# A nanobody against a *Veillonella* cupin, one mutation at a time

The target is the cupin type-2 domain-containing protein from *Veillonella seminalis*; the sequence may be one domain of it.

Target sequence: MANNIQELTNKEVQTVAVDKQADVKDLNSISAFPVGEFNKDYAQYFSGKSWLAPLNNEEVGIHNVTFEPTSRNDWHVHHGAGQILVVVGGKGWYQEAGKPAQALATGDVVYIAPEIKHWHGATADSYFSHLAMTVHKEGVSVTWMEPVTDAEYKDLKWEHK

Starting nanobody: QVQLVESGGGLVQAGGSLRLSCAVSGRTDSIKAFGWFRQAPGKEREFVAGITWSGRSSYVADSAKGRFTISRDNAKNSVYLQMDSLKPEDTALYYCAASLKPPAYGFDPEAFYNYWGQGTQVTVSS

This is the structural model for those sequences.
């Protein structure tokens, strides 16, 4: 028992230590943009952890949004203006209601029109980072809807064309 | 280190107007956004309007759109809520709030705000 516990504990400690280093290194190496802080303010609308880095808050609001593997936001709609996503690291998903999910990779650009119900987030095996760009003007807002369930998520197959 | 004090509430007849003010003091150089919320008796607090520190981005909740206007005065360190065409349903305690971060996903989550005022009562008689 003690040998098995110590051996397992040593492997788990080394694995955790390597995972912590890999997690820090993975976050720092996901893209050229800052990861920012844990997304405390909007966490209620996300399944899993995400981070927000404000990059610009003048005429066009720009945030770098980073998702851990499997992390994703709830279904939601933008009002007043659309949103542009620019993928800057990792692999992710974008899906509009009623359409198949679209695989996203670094360099992809997605325009999300106002009033289109959608979600986005990381694949199960990758961190995912994208810029989110929204014009600053009167009447711009977001309506959050239901979570993307594990059942909906787990059957997605990543294929980037 | 940021204090918010609301004023301008009171009793008004339906169809009338009120202008709420939020005086902001303390370390105001760190504030990135403001919001107005309200809480009617027996109801949860709800978002009314929000505005960025710069004044360039703002939103008024659908229930008040076209009737309420949010604005800022940098010289007076104040945020205003102009309320026109008031209805009895607007009766509530109105709170000013401030955030230290620019909005990533709008102004409406309470978690977005770091500082809150004590509120000012608005009562609209029919």

Everything below, structures and outcomes alike, is computed by a structure prediction model, and none of it has been tested in the lab.

## The middle of CDR2 and the start of CDR3

Residues are numbered straight along each chain, not by an antibody scheme. In the binder's CDR2, Ser57 rests against the target's His136. Give a verdict on serine 57 to glutamine: tighter, looser, or same binding? Tighter, by a wide margin, in the prediction. Gln57 now hydrogen-bonds to His136 and to the backbone of Val140, and touches both residues. Nearby, Ser58 gains a backbone bond to Val140 and Tyr59 reaches His79. The likely reason is length: a longer polar side chain can reach partners that serine cannot. Gln57 joins the reference.

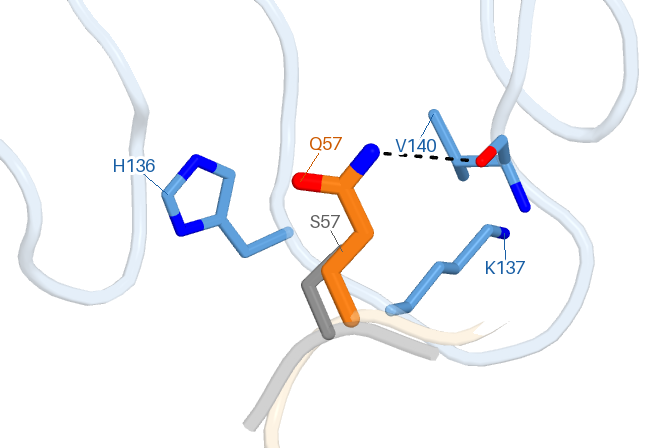
Serine 57 to glutamine, with the old side chain in gray, the new one in orange and the target's His136, Lys137 and Val140 in blue. Each close-up shows one of several predicted models, with close polar atoms joined by dashes; only those that persist from model to model count as bonds in the text.

At the start of CDR3, the binder's Lys101 forms salt bridges with the target's Glu37 and Asp41. If you tried lysine 101 to arginine in the binder, what outcome for binding would you anticipate? A predicted improvement, and a clear one. Arg101 keeps the salt bridge to Asp41 and also lies against it, though it loses Glu37 and sits near the like-charged Lys40. The binder's Pro102 now touches His63. Arginine's larger charged group may suit Asp41 better, but the contacts explain this only in part. Arg101 is carried forward.

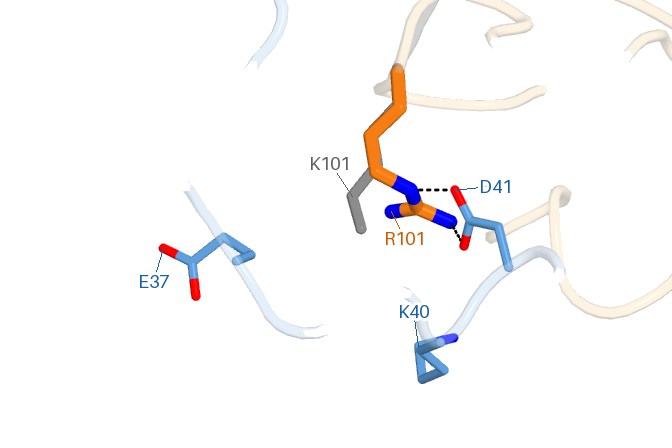
Lysine 101 to arginine, with the target's Glu37, Lys40 and Asp41.

With Arg101 in place, Gln57 still bonds to His136 and the backbone of Val140. If we swap in the glutamine 57 to serine variant, does the binder hold onto the target any differently? Yes, it is predicted to lose some hold. Ser57 touches only His136, and the neighboring Arg56, Ser58 and Tyr59 lose contacts with Glu138, Val140 and His79. Serine is probably too short here, whichever residue sits at 101. The reference keeps Gln57.

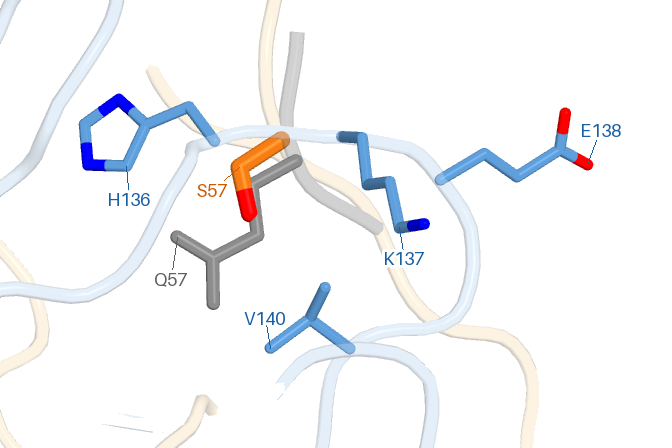
Glutamine 57 to serine, with the target's His136, Lys137, Glu138 and Val140.

## The turn of CDR3 around Gly106

Gly106 has no side chain; its backbone hydrogen-bonds to the target's Tyr42. Is the binding of the binder to the target lower or higher after glycine 106 to leucine? Much lower, by prediction. The model cannot place this variant with any certainty, so there are no new contacts to read. A plausible cause is bulk, with leucine needing room that glycine does not. The reference is unchanged.

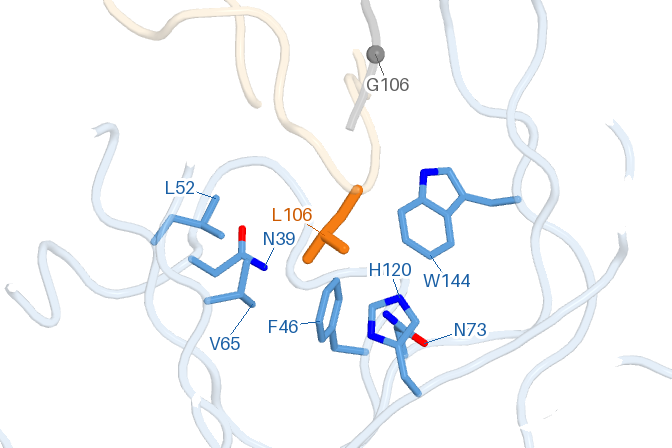
Glycine 106 to leucine, laid onto the earlier design's pose, with the target's Asn39, Phe46, Leu52, Val65, Asn73, His120 and Trp144.

The next trial changes three binder residues: arginine 56 to histidine, glycine 106 to leucine and proline 109 to leucine. Arg56 pairs with Glu58, lies against Glu59 and makes backbone bonds to Lys137 and Glu138. Gly106 bonds to Tyr42, and Pro109 sits against Tyr42 and Tyr45. Does this set make the binder a better binder? No, a far worse one, the model predicts. Again there is no reliable placement. Leucine 106 alone was already predicted to do great harm, so the other two mutations can't be judged. The reference stands.

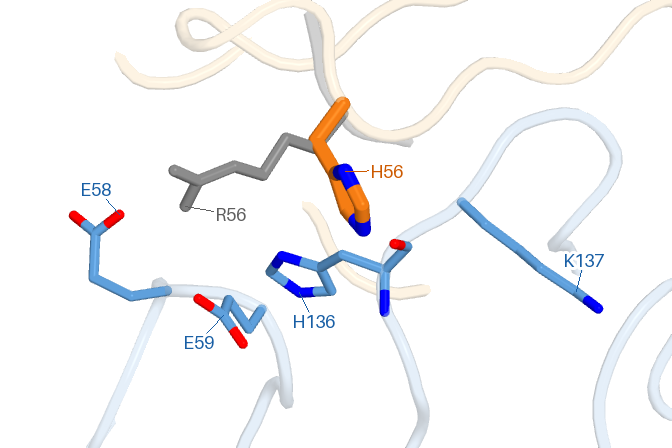
Arginine 56 to histidine, laid onto the earlier design's pose, with the target's Glu58, Glu59, His136 and Lys137.

## From the edge of CDR2 to the aromatics of CDR3

Ser54, in CDR2, has no lasting contact with the target. Is the serine 54 to asparagine variant going to bind the target worse? No, about equally, according to the prediction. Asn54 does gain a hydrogen bond to the backbone of the target's Asn57, and Arg56 now also lies against Glu58, but Arg56 loses its backbone bond to Glu138. Gain and loss may simply cancel. The reference keeps Ser54.

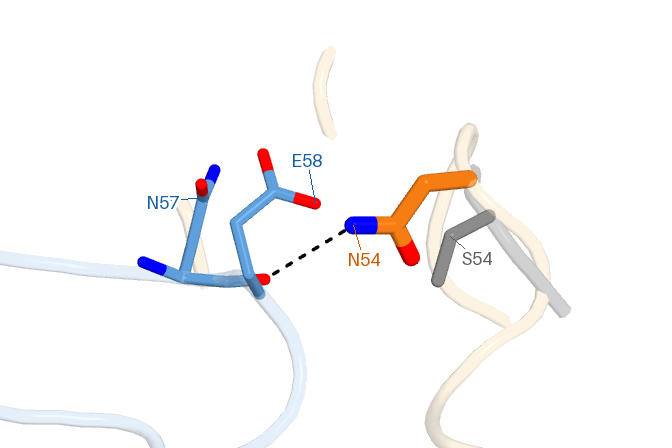
Serine 54 to asparagine, with the target's Asn57 and Glu58.

Late in CDR3, the binder's Phe112 lies against the target's Asp41. Give a verdict on phenylalanine 112 to isoleucine: tighter, looser, or same binding? Looser, the model predicts, and plainly so. Ile112 touches Asp41 and Tyr42 as well, while Pro102 lets go of His63. The contacts do not really account for the drop; the loss of an aromatic ring may matter. Phe112 stays.

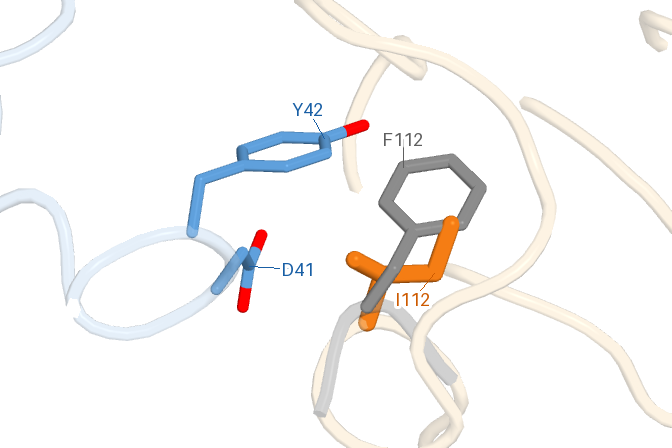
Phenylalanine 112 to isoleucine, with the target's Asp41 and Tyr42.

Tyr105 sits in CDR3 among the target's Tyr42, Phe46 and Trp144, with a backbone bond to Tyr42. If you tried tyrosine 105 to histidine in the binder, what outcome for binding would you anticipate? A clear decline, by prediction. His105 keeps those contacts and adds Leu52 and a backbone bond to Trp144. Elsewhere, though, Gln57 loses its bond to His136, and Pro102 loses Pro54 and His63. A smaller, more polar ring may suit these aromatic surroundings less well. The reference retains Tyr105.

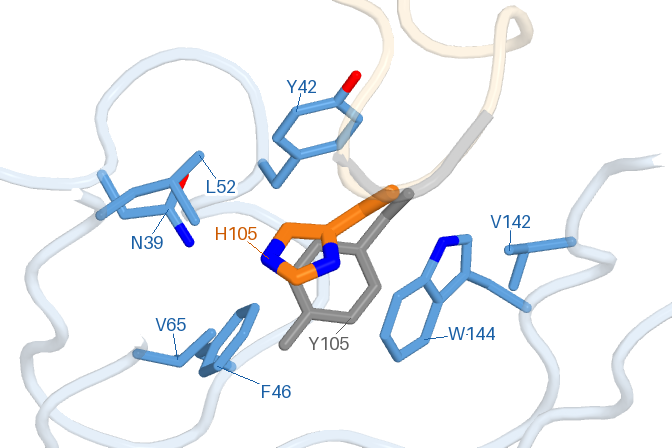
Tyrosine 105 to histidine, with the target's Asn39, Tyr42, Phe46, Leu52, Val65, Val142 and Trp144.

## The charged side of CDR2

Three neighbors change together: arginine 56 to glutamine, serine 58 to histidine and tyrosine 59 to asparagine. Arg56 pairs with Glu58, Ser58 makes backbone bonds to Gly139 and Val140, and Tyr59 lies against His79, Gly139 and Ser141. If we swap in this variant, does the binder hold onto the target any differently? Yes, it is predicted to lose hold, clearly though not drastically. The binder settles in a different pose. Gln56 bonds to the backbones of Glu37, Phe38 and Lys40, while His58 and Asn59 both turn to the target's Asn57. Losing arginine's charge pairing may contribute, but the three effects cannot be separated. None is kept.

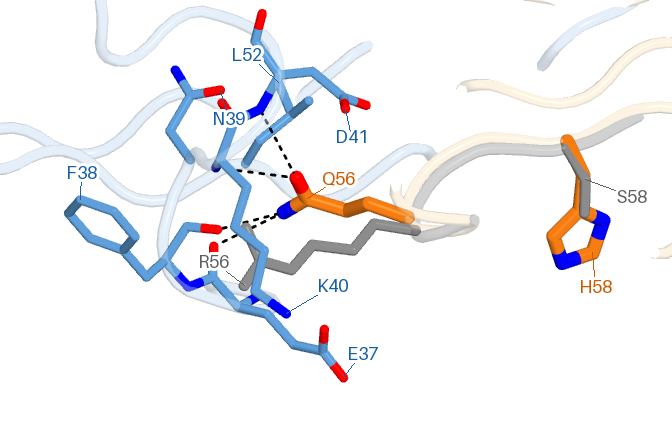
Arginine 56 to glutamine and serine 58 to histidine, with the old binder laid onto the new pose and the target's Glu37, Phe38, Asn39, Lys40, Asp41 and Leu52.

Another triple follows: arginine 56 to leucine, proline 109 to glutamine and phenylalanine 112 to asparagine. In the reference, Arg56 pairs with Glu58, Pro109 touches Tyr42 and Tyr45, and Phe112 touches Asp41. Is the binding of the binder to the target lower or higher after these changes? Far lower, in the model's estimate, with no dependable placement of the variant. Uncharged leucine cannot pair with Glu58, which is one possible cause, but nothing here isolates it. The reference holds.

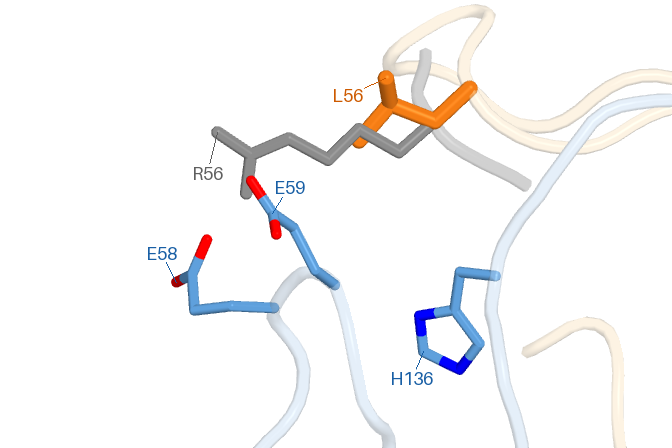
Arginine 56 to leucine, with the target's Glu58, Glu59 and His136.

Gln57 is still bonded to His136 and the backbone of Val140. Does glutamine 57 to valine make this binder a better binder? No, a much worse one, by prediction. The model finds no pose it can trust, so the new contacts are unknown. Valine's side chain cannot form hydrogen bonds, a likely handicap at this spot. Gln57 remains.

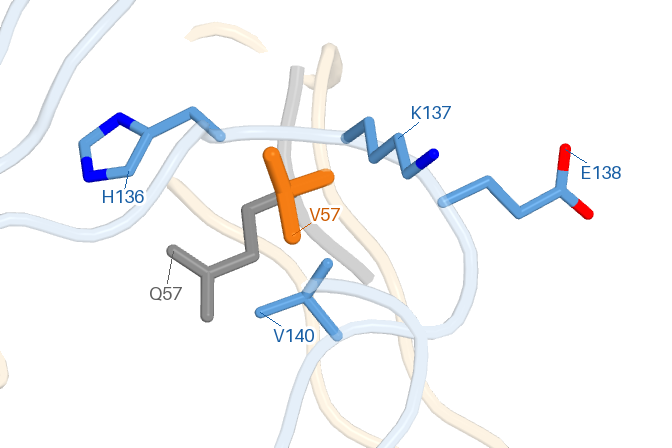
Glutamine 57 to valine, laid onto the earlier design's pose, with the target's His136, Lys137, Glu138 and Val140.

## Gly106 and its CDR3 neighbors

Back at Gly106, with its backbone bond to Tyr42, is the glycine 106 to methionine variant going to bind the target worse? Yes, far worse, the prediction says. Met106 keeps that bond and touches Ser141 and Val142, yet Gln57 loses its hydrogen bonds to His136 and Val140. The added bulk may disturb contacts elsewhere. Gly106 stays in the reference.

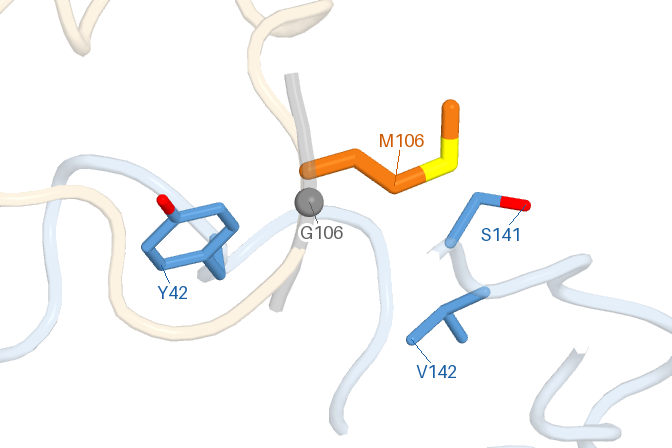
Glycine 106 to methionine, with the target's Tyr42, Ser141 and Val142.

Now arginine 101 to valine, tyrosine 105 to phenylalanine and phenylalanine 112 to methionine arrive together. Arg101 pairs with Asp41, Tyr105 sits among Tyr42, Phe46 and Trp144, and Phe112 lies against Asp41. Give a verdict: tighter, looser, or same binding? Looser, by a clear predicted step. Val101 only grazes Asp41. Phe105 touches Tyr42, Leu52, Val65, Ala132 and Trp144, and Met112 stays on Asp41. The lost salt bridge is a reasonable suspect, though not an isolated one. All three are dropped.

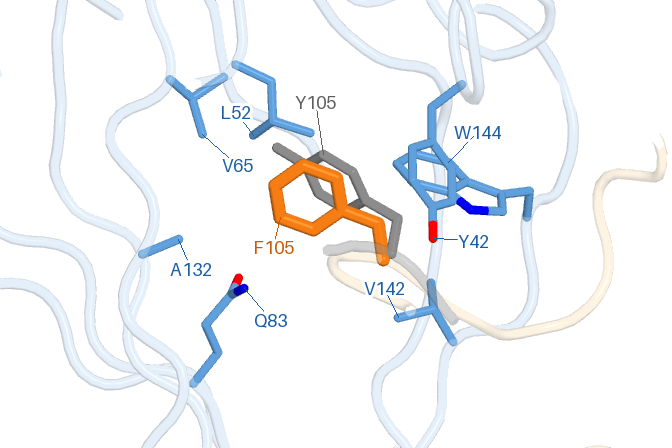
Tyrosine 105 to phenylalanine, with the target's Tyr42, Leu52, Val65, Gln83, Ala132, Val142 and Trp144.

If you tried arginine 101 to lysine, tyrosine 105 to phenylalanine and glycine 106 to isoleucine in the binder, what outcome for binding would you anticipate? The residues replaced are the partner of Asp41, the aromatic beside Trp144 and the glycine bonded to Tyr42. A steep decline is predicted, and the model cannot settle on a placement. Bulk at 106 is the likeliest contributor, given the leucine and methionine results, but the trial does not prove it. The reference is unchanged.

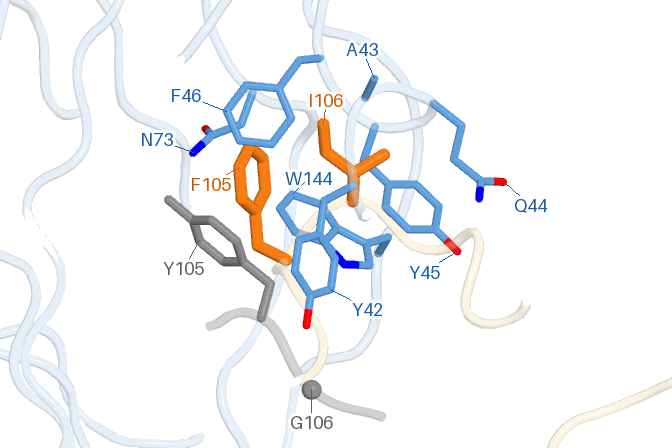
Tyrosine 105 to phenylalanine and glycine 106 to isoleucine, laid onto the earlier design's pose, with the target's Tyr42, Ala43, Gln44, Tyr45, Phe46, Asn73 and Trp144.

Ala104 makes a backbone bond to the target's Tyr42 and lies against His63. If we swap in the alanine 104 to threonine variant, does the binder hold onto the target any differently? Yes, it is predicted to lose hold badly. Thr104 touches Leu52 and His63 but no longer bonds to Tyr42, and Gln57 loses its bond to His136. Threonine's extra size may be what costs the backbone bond. Ala104 is retained.

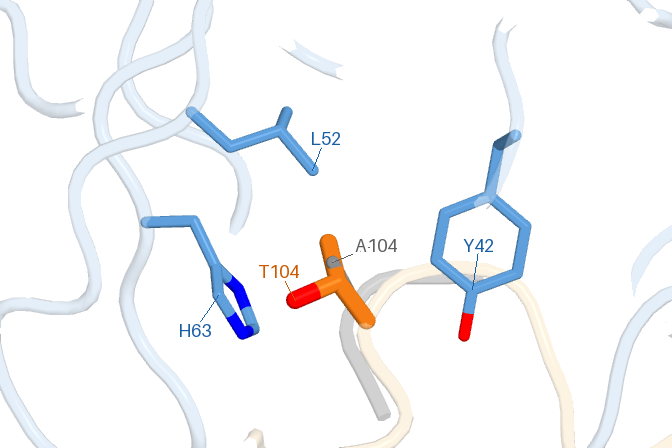
Alanine 104 to threonine, with the target's Tyr42, Leu52 and His63.

## Across both loops

The next set is serine 54 to asparagine, proline 102 to tryptophan and asparagine 114 to aspartate. Ser54 and Asn114 have no lasting target contact; Pro102 touches Pro54, Asn57 and His63. Is the binding of the binder to the target lower or higher after these mutations? Higher, by a clear predicted step. Asn54 bonds to the backbone of the target's Asn57, Trp102 lies against Pro54 and Asn57, and Asp114 forms a salt bridge with Lys40. Gln57 does give up its contacts with Val140. Asparagine 54 alone made little predicted difference, so the gain probably depends on Trp102, Asp114 or the combination. All three enter the reference.

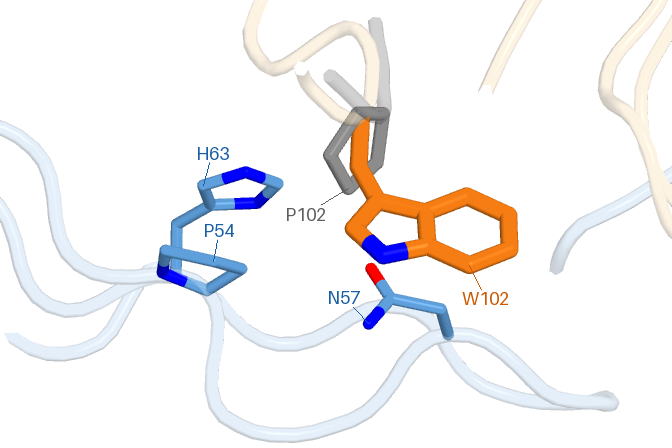
Proline 102 to tryptophan, with the target's Pro54, Asn57 and His63.

Trp102 now lies against Pro54 and Asn57. Does tryptophan 102 to threonine make this binder a better binder? No, a far worse one, by prediction. Thr102 touches Asn57 and gains a hydrogen bond to His63, but loses Pro54. That one bond probably does not repay the loss of a large aromatic surface. Trp102 stays.

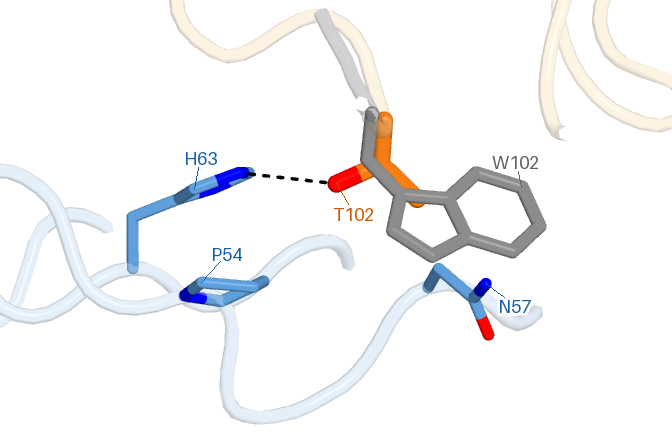
Tryptophan 102 to threonine, with the target's Pro54, Asn57 and His63.

With arginine 101 to lysine, tryptophan 102 to tyrosine and glycine 106 to serine, is the variant going to bind the target worse? The residues at stake are the partner of Asp41, the aromatic on Pro54 and Asn57, and the glycine bonded to Tyr42. Yes, clearly worse, the model predicts. Lys101 keeps its salt bridge, Tyr102 touches only Asn57, and Ser106 keeps its backbone bond while adding a hydrogen bond to Trp144. Tyrosine's smaller surface may play a part, but the three cannot be told apart. None is carried forward.

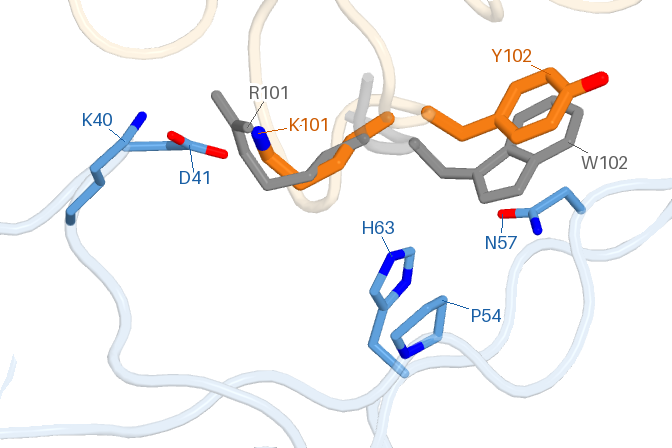
Arginine 101 to lysine and tryptophan 102 to tyrosine, with the target's Lys40, Asp41, Pro54, Asn57 and His63.

## The best design

The best design overall is therefore the reference carrying Asn54, Gln57, Arg101, Trp102 and Asp114. It is predicted to bind far better than the starting nanobody.

Final nanobody: QVQLVESGGGLVQAGGSLRLSCAVSGRTDSIKAFGWFRQAPGKEREFVAGITWNGRQSYVADSAKGRFTISRDNAKNSVYLQMDSLKPEDTALYYCAASLRWPAYGFDPEAFYDYWGQGTQVTVSS

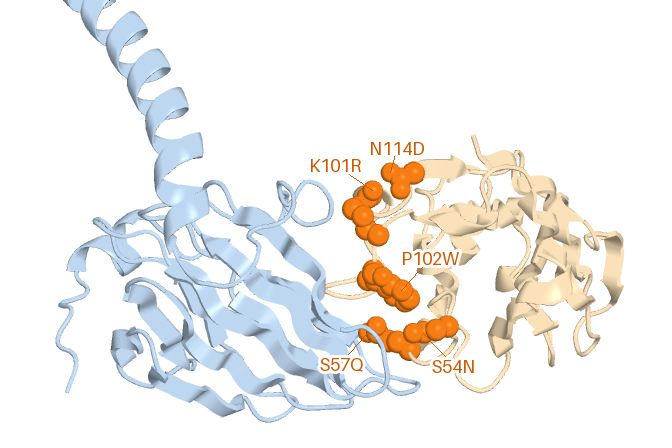
The whole final complex, with the target in pale blue, the binder in pale orange and the side chains that differ from the start as orange spheres.

## What this target wants from a binder

The predictions favor a CDR2 that reaches the target's His136 to Ser141 stretch with a long, polar side chain at 57. Glutamine beats both serine and valine there. Arg56 pairs with Glu58 and Glu59, and keeping a positive charge looks sensible, though its replacements were only tried alongside other mutations.

In CDR3, position 101 favors a positive charge facing Asp41, with arginine ahead of lysine. Position 102 favors a broad aromatic: tryptophan is far ahead of threonine, while its edge over proline was seen only in a set of three. Tyr105 suits the aromatic patch around Tyr42, Phe46 and Trp144. Histidine does worse there, and phenylalanine was never tested alone. Phe112 is preferred to isoleucine, for reasons the contacts leave unclear.

Two places call for small residues. Gly106 does not tolerate leucine or methionine in the predictions, and Ala104 does not tolerate threonine. Asp114, opposite Lys40, is a promising charge pairing that has not been isolated, and Asn54 looks close to neutral by itself.

What to avoid, then, is bulk at 104 and 106, a side chain at 57 that is short or cannot hydrogen-bond, and the loss of the large aromatic at 102 once it is in place.